# Replacements in a nanobody against a DUF479 protein

Target, a DUF479 domain-containing protein from Cytophagales: MNFLAHLYLSGSNPQVQLGNFIGDFVRGKDLADRYHPDIVKGIQLHRIIDEFTDSHAIVKQSKERLRPKYRHYAPVIMDIYYDHFLAINWHLYHPDLLPDYAEQCYAMVLSNEAILPEQVKWMMPHMVKGNWLVNYARIEGIEKVLGGMARRSKFDSKMNEAGAELVQYHNEFNREFQSFFPLLKAEADKFLANH

Starting nanobody: EVQLQASGGGFVQPGGSLRLSCAASGYTGSILIMGWFRQAPGKEREFVSAISTRGGPDTYYADSVKGRFTISRDNSKNTVYLQMNSLRAEDTATYYCAPLLVYPGGDSGDDYDYWGQGTQVTVSS

Computed backbone of the complex, before any changes:
């Protein structure tokens, strides 16, 4: 899952949302020494989401469709695809409009600048200007994200071409997402209720 | 600023095992995919294995090493490992680690595009 799903699955607590949002940029086991307890909960939830997603049979089916061409980049591509399907189906999952939700999320992250990892500080102006969370709903927006990742990959990842598979298999990926995401949501809710 | 250090190479008999490690320093961001490569004398550098930095490991192997090599990561130490079992003479090479993909999205520049130091693996007949 990518940024939109991690924010959504955190519920309404901004500290949990922040922890989940920055989870890819935070390392180590001594998080309680560095972060508010609810931010630590969000970082832990980030790892649970990724483990549940990466190991799930439905997601494996999606990744295997991409693996012949994209090989070890397939999981990263699938994360981006699944945020696309969350964005286009947003009305099924959240009462607020996606643009309003995105603005609240950007403001929340920027108001916590002092504790952001350096990479997140550098990323945020680009995310806000490009309105990434909203533009995940557009094929062109997904193609921009994939193109940027392809430019940063050390070898020919071909990720700049993966908009084609998103369009070609749009129905298949959407059905897999719609089957998978409620299971992931239940796992996230269980974690939040018990911690 | 980014420094990658591969270590753990050595001499080993055919059928033996070695464990390589790759430590990254100077990274302030996220490395999403980390890879191992090797280069034998007179040959091109070739892909060996890759791992995602995500919570559940998503791993990939070249066909020539599948079932014999295992890539893993210790997220707490920002270290990637390559466990090499059932070594063969054809595995003799200098092994390198490199970041394959640094972070999930956006357009923020390129700070990962150099090779670290290699470590020699020699499988003696």
């Amino acid at each position: 899952m990518n940024f939109l799903a991690h924010l959504y699955l955190s519920g309404s607590n901004p500290q949990v949302q922040l922890g989940n949002f920055i989870g890819d940029f935070v390392r180590g086991k001594d998080l309680a020494d560095r972060y508010h307890p609810d931010i630590v909960k969000g970082i832990q939830l980030h790892r649970i989401i990724d483990e549940f997603t990466d190991s799930h049979a439905i997601v494996k089916q999606s990744k295997e469709r991409l693996r012949p061409k994209y090989r070890h980049y397939a999981p990263v591509i699938m994360d981006i695809y699944y945020d696309h399907f969350l964005a286009i189906n947003w009305h099924l999952y959240h009462p607020d409009l996606l643009p309003d939700y995105a603005e609240q999320c950007y403001a929340m992250v920027l108001s916590n600048e002092a504790i952001l990892p350096e990479q997140v500080k550098w990323m945020m102006p680009h995310m806000v200007k490009g309105n990434w969370l909203v533009n995940y709903a557009r094929i062109e927006g997904i193609e921009k994200v994939l193109g940027g990742m392809a430019r940063r990959s050390k070898f020919d990842s071909k990720m700049n071409e993966a908009g084609a598979e998103l369009v070609q298999y749009h129905n298949e990926f959407n059905r897999e997402f719609q089957s998978f995401f409620p299971l992931l949501k239940a796992e996230a809710d269980k974690f939040l209720a018990n911690h | 600023e980014v420094q990658l250090q591969a270590s753990g190479g050595g001499f080993v008999q055919p059928g033996g095992s070695l464990r390589l490690s790759c430590a990254a320093s100077g990274y302030t961001g996220s490395i999403l995919i980390m890879g191992w490569f090797r280069q034998a004398p007179g040959k091109e550098r070739e892909f060996v294995s890759a791992i995602s930095t995500r919570g559940g490991p998503d791993t990939y192997y070249a066909d020539s090493v599948k079932g014999r090599f295992t890539i893993s990561r210790d997220n707490s130490k920002n270290t990637v490992y390559l466990q090499m079992n059932s070594l063969r003479a054809e595995d003799t090479a200098t092994y390198y680690c490199a970041p394959l993909l640094v972070y999930p999205g956006g357009d923020s520049g390129d700070d990962y595009d150099y090779w670290g130091q290699g470590t020699q693996v020699t499988v003696s007949s």

Residues were numbered sequentially along each chain, without an antibody scheme. All structures and outcomes here were computed, not measured.

The target site offered acidic residues (D24, D50, D54, D79), a basic pair (K63, R67), a largely nonpolar patch (H72, Y73, P75, V76) and a helix-to-loop stretch from M149 to M159. The starting nanobody was the first incumbent, the best design so far, on which each mutant was built.

## I33->N, R54->S, G106->R

Predicted annotation for I33->N, R54->S and G106->R: strongly affinity-reducing. Binder I33 had rested on target H72, Y73 and V76, R54 had formed salt bridges with target D50, D54 and D79, and the G106 backbone had hydrogen-bonded to target R152. No reliable pose emerged. Lost nonpolar contact and lost charge pairing were both plausible causes.

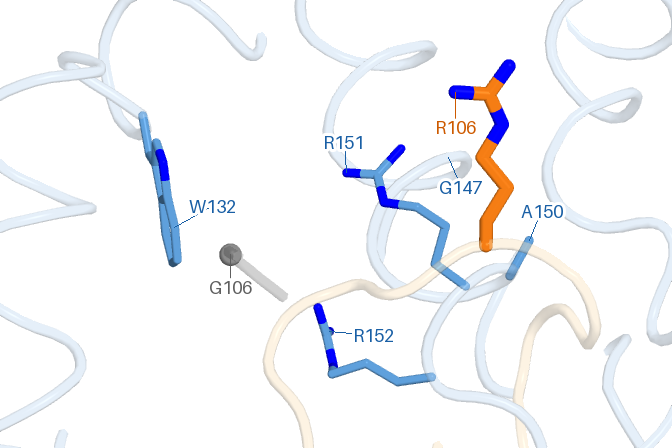
G106->R overlaid on the earlier pose, with the old residue gray, the new one orange and target residues, including R151 and R152, blue. Each close-up shows one of several predicted models, with close polar atoms joined by dashes; the text goes by what most predictions agree on, which may be fewer bonds.

## D58->E, P99->I, S108->A

Next to the incumbent, the D58->E, P99->I, S108->A mutant was predicted to bind worse. Binder D58 had paired with target K63 and touched P75, while P99 and S108 had only grazed the target. Glutamate kept the charge but added length, possibly disturbing that pairing, although the uncertain pose left the cause open.

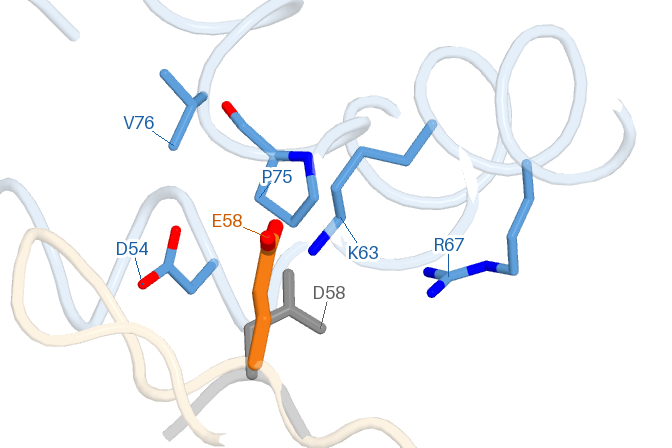
D58->E overlaid on the earlier pose, near target K63, R67 and P75.

## L32->Y, L100->I

The binder bearing L32->Y and L100->I fell far short of the incumbent in the prediction. Binder L32 had lacked a stable contact, whereas L100 had lain against target H72 and F155. The mutant could not be placed reliably, and this comparison alone could not separate the replacements.

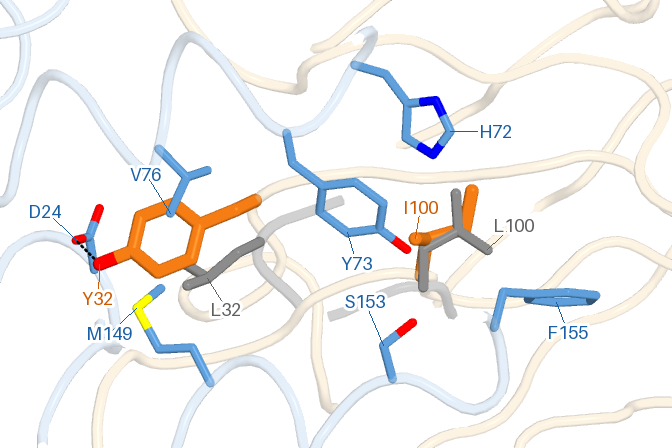
L100->I and L32->Y, with target D24, H72, Y73 and F155.

## L101->P

The computed effect of L101->P on binding was severely detrimental. The leucine had nestled against target V76, M149 and M159, and no dependable pose remained without it. Proline probably gave up that hydrophobic reach and may also have distorted the CDR3 backbone.

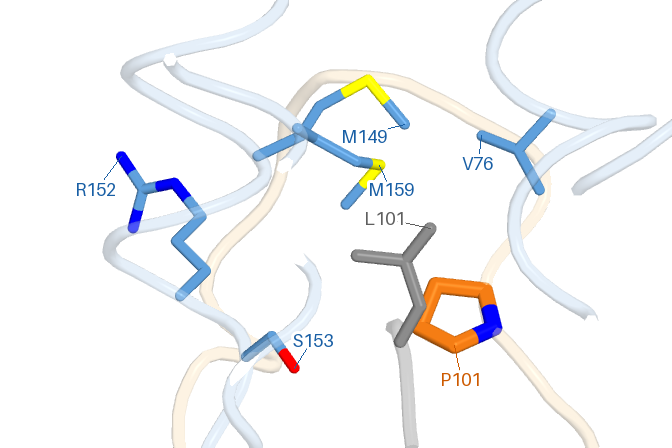
L101->P, with target V76, M149 and M159.

## S30->F, G55->R, D58->S

Given S30->F, G55->R and D58->S, the model expected greatly diminished binding. Binder S30 had hydrogen-bonded to the target D24 backbone, G55 had skimmed target D50 and E51, and D58 had paired with target K63. The pose was unresolved, but removing both a bonding hydroxyl and a paired charge offered a likely explanation.

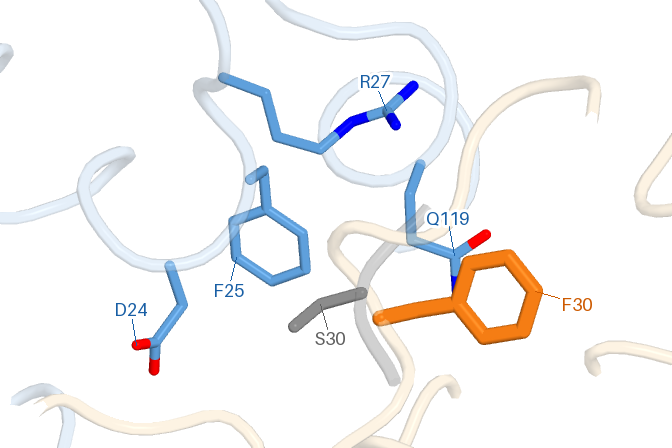
S30->F, with target D24, F25, R27 and Q119.

## G56->F, L101->I, Y103->K

Modeled together, G56->F, L101->I and Y103->K appeared to impair binding severely. Binder G56 had brushed target D54, L101 had occupied its hydrophobic patch, and Y103 had met target F25, Q119 and R152. Added bulk, altered branching or a positive charge near target R152 could each have hurt, and no trustworthy pose distinguished them.

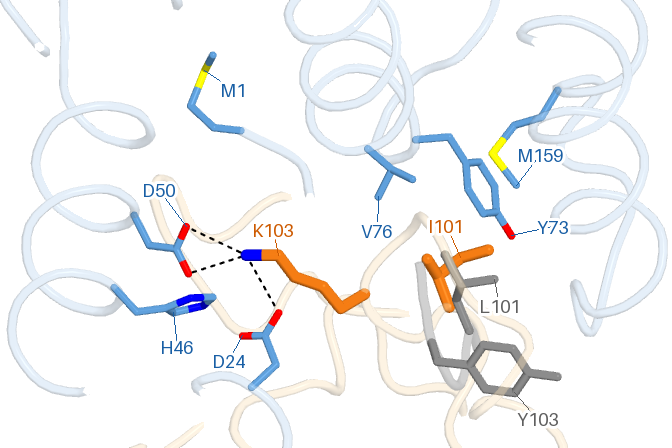
Y103->K and L101->I, with target D24, D50, Y73, V76 and M159.

## R54->Q

Predicted annotation for R54->Q: strongly affinity-reducing. Glutamine, though polar, was shorter and neutral, and the mutant found no convincing pose. This lone replacement suggested that arginine's salt bridges to target D50, D54 and D79 had helped anchor CDR2. The starting design remained the incumbent.

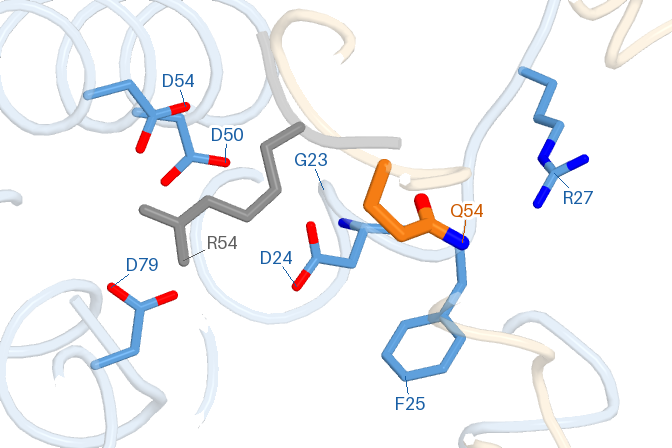
Binder R54->Q, with target D24, D50, D54 and D79.

## Y103->Q

Next to the incumbent, the Y103->Q mutant was predicted to bind better. Glutamine kept the contact with target F25 and hydrogen-bonded to D24, giving up tyrosine's contacts with Q119 and R152. Binder P104 shifted from target F3 to R152, and binder G29 and N78 released target R27. A slimmer polar side chain may have let CDR3 settle more comfortably. This mutant became the incumbent.

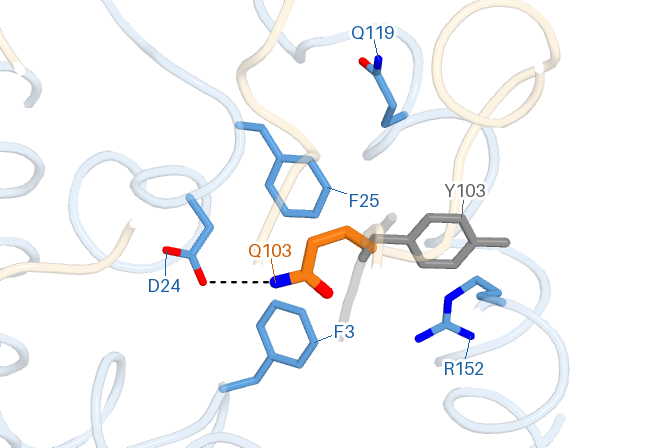
Y103->Q, with target D24, F25, Q119 and R152.

## L32->Y

The binder bearing L32->Y alone underperformed the incumbent by a wide predicted margin. Leucine had only grazed target D24 and M149. Tyrosine pressed against D24 and hydrogen-bonded to it, and binder S108 reached target W122, but binder I33 lost target V76. The larger ring may have displaced its neighbor, at a cost the new bond did not repay.

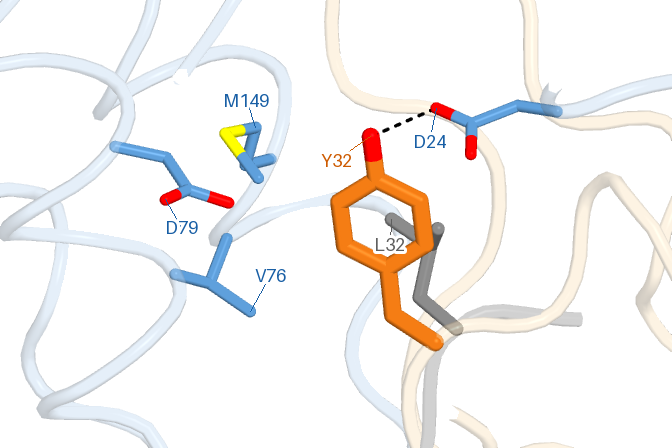
L32->Y, with target D24, V76, D79 and M149.

## L100->I, P104->G, Y112->L

The computed effect of L100->I, P104->G and Y112->L on binding was favorable. Binder I100 retained leucine's contacts, reached target Y73 and added a backbone hydrogen bond to target S153. Binder L112 kept its backbone bond to target K154 and now lay along R152, S153 and K154.

Binder G104 surrendered proline's packing against target W122, M123 and R152, but binder V102 gained a main-chain bond with R152, and binder S30 met target F25. Glycine's flexibility may have helped CDR3 align with the target loop. No single replacement could be credited, and all three were carried forward.

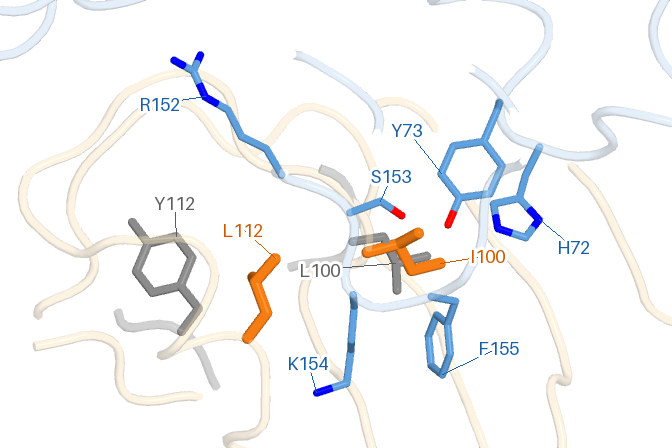
L100->I and Y112->L, with target Y73, R152, S153 and K154.

## Y27->V, T59->G, G105->R

Given Y27->V, T59->G and G105->R, the model expected much weaker binding. Binder positions 27 and 59 made no lasting contact before or after, while position 105 exchanged a faint touch on target Q119 for packing against W122. Binder D58 lost target K63 and P75, and V102 lost its main-chain bond to target R152. Both CDR2 and CDR3 may have been unsettled.

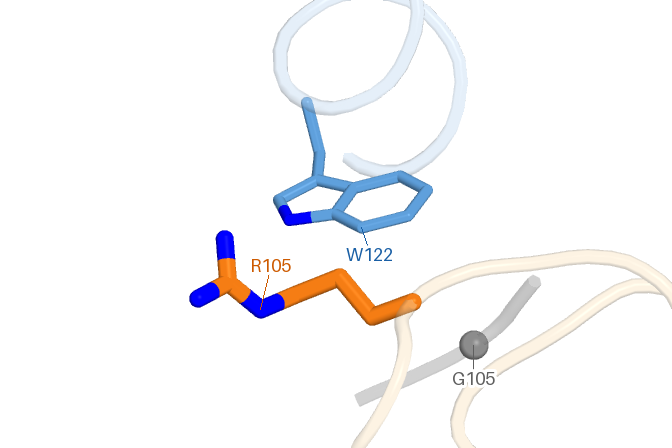
G105->R beside target W122, with the old binder overlaid on the new pose.

## R54->Y, T59->I

The next mutant combined R54->Y with T59->I and appeared to impair modeled binding greatly. In the incumbent, R54 had formed salt bridges with target D24 and D79, while T59 had no steady partner. No credible pose was found. Loss of the arginine was the likelier cause, given the earlier glutamine result.

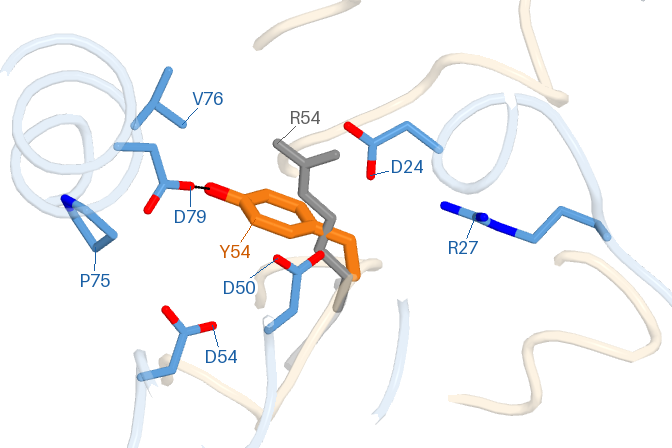
Binder R54->Y, with target D24, D50, D54 and D79.

## G29->S, S52->T

Predicted annotation for G29->S and S52->T: affinity-enhancing. Binder position 29 only brushed target Q119 in either form. Binder S52 had grazed target D54, whereas T52 rested on target P75, plausibly through its added methyl group.

Binder G56 gained a backbone bond to target E51. Binder R54 gained a bond to the target D24 backbone, though it lost D79 and approached the like-charged target R27, and binder S30 lost target F25. Both replacements entered the incumbent, their separate contributions unknown.

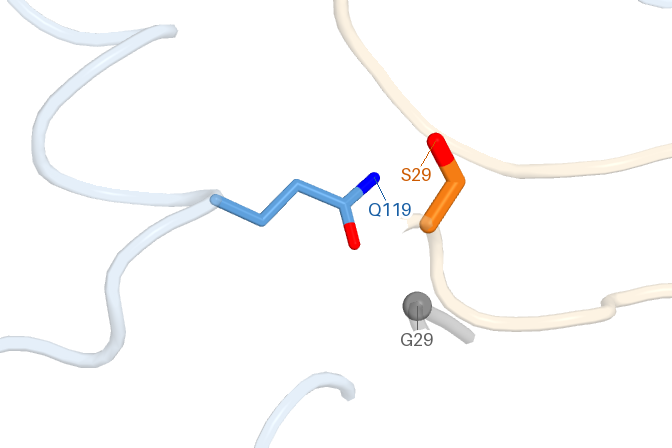
G29->S, with target Q119.

## T52->S, L101->F, Q103->Y

Next to the incumbent, the T52->S, L101->F, Q103->Y mutant was predicted to bind far worse. Binder T52 and Q103 had contacted target P75 and F25 respectively, and L101 had been surrounded by target Y73, V76, M149, R152, S153 and M159. Phenylalanine may have overfilled that space, but the two reversions and an unreliable pose prevented a firm assignment.

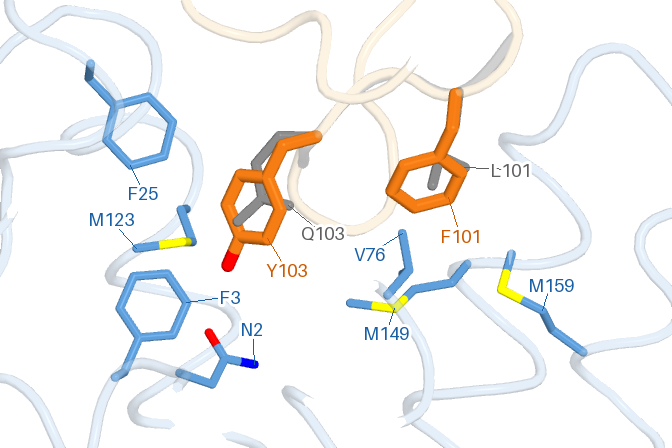
L101->F and Q103->Y, with target F25, V76, M149 and M159.

## R54->L, I100->M

The binder bearing R54->L and I100->M trailed far behind the incumbent in predicted binding. Binder L54 still touched target D24 but lacked arginine's salt bridge and hydrogen bond, and binder G56 lost its bond to target E51. Binder M100 kept target H72, K154 and F155 but lost Y73 and the bond to S153. Either replacement could have contributed, and neither was kept.

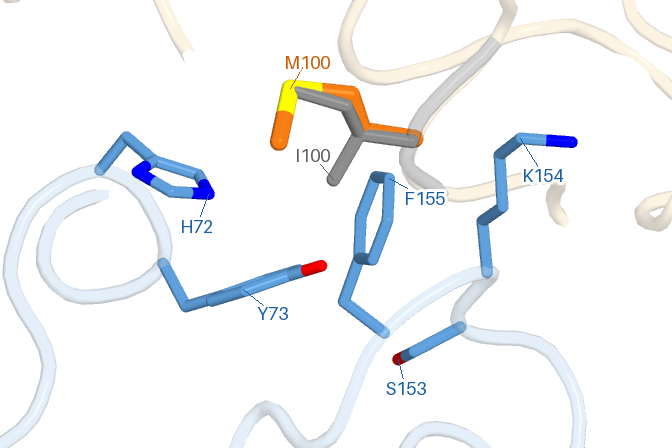
I100->M, with target H72, Y73, S153, K154 and F155.

## The final design and what the target favored

The best design carried G29->S, S52->T, L100->I, Y103->Q, P104->G and Y112->L, and was predicted to bind far better than the start.

Final nanobody: EVQLQASGGGFVQPGGSLRLSCAASGYTSSILIMGWFRQAPGKEREFVSAITTRGGPDTYYADSVKGRFTISRDNSKNTVYLQMNSLRAEDTATYYCAPILVQGGGDSGDDLDYWGQGTQVTVSS

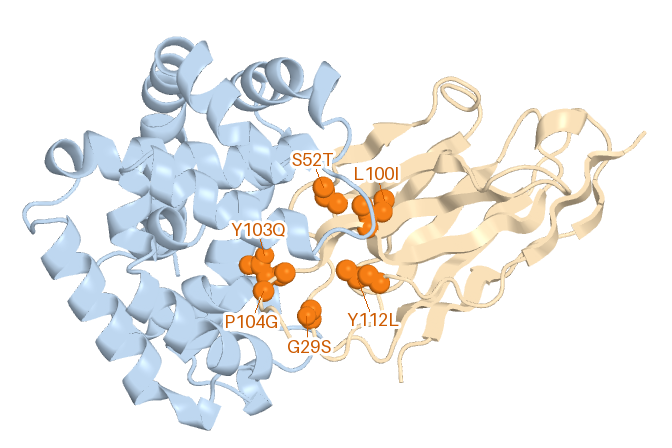
The final complex, with the target pale blue, the binder pale orange and side chains differing from the start as orange spheres.

The predictions favored a hydrophobic center, with binder L101 against target V76, M149 and M159, and binder I33 and I100 against target H72 and Y73. Framework F37, F47, Y60 and W115 added aromatic contacts but were never varied. CDR3 also held target R152 to K154 through backbone hydrogen bonds. It fared best with polar Q103 and with I100, G104 and L112, which succeeded as a set.

In CDR2, the predictions favored complementary charges: binder R54 facing the target's aspartates, finally D24, and binder D58 facing target K63 and R67. Small hydroxyl-bearing T52, against target P75, was favored together with S29 in CDR1.

The clearest things to avoid were neutralizing binder R54, placing proline at 101 and placing tyrosine at 32. Every mutant that altered binder D58 or otherwise replaced L101 also lost predicted affinity, though always alongside other changes. A new contact at the edge did not appear to make up for loosening the established interface.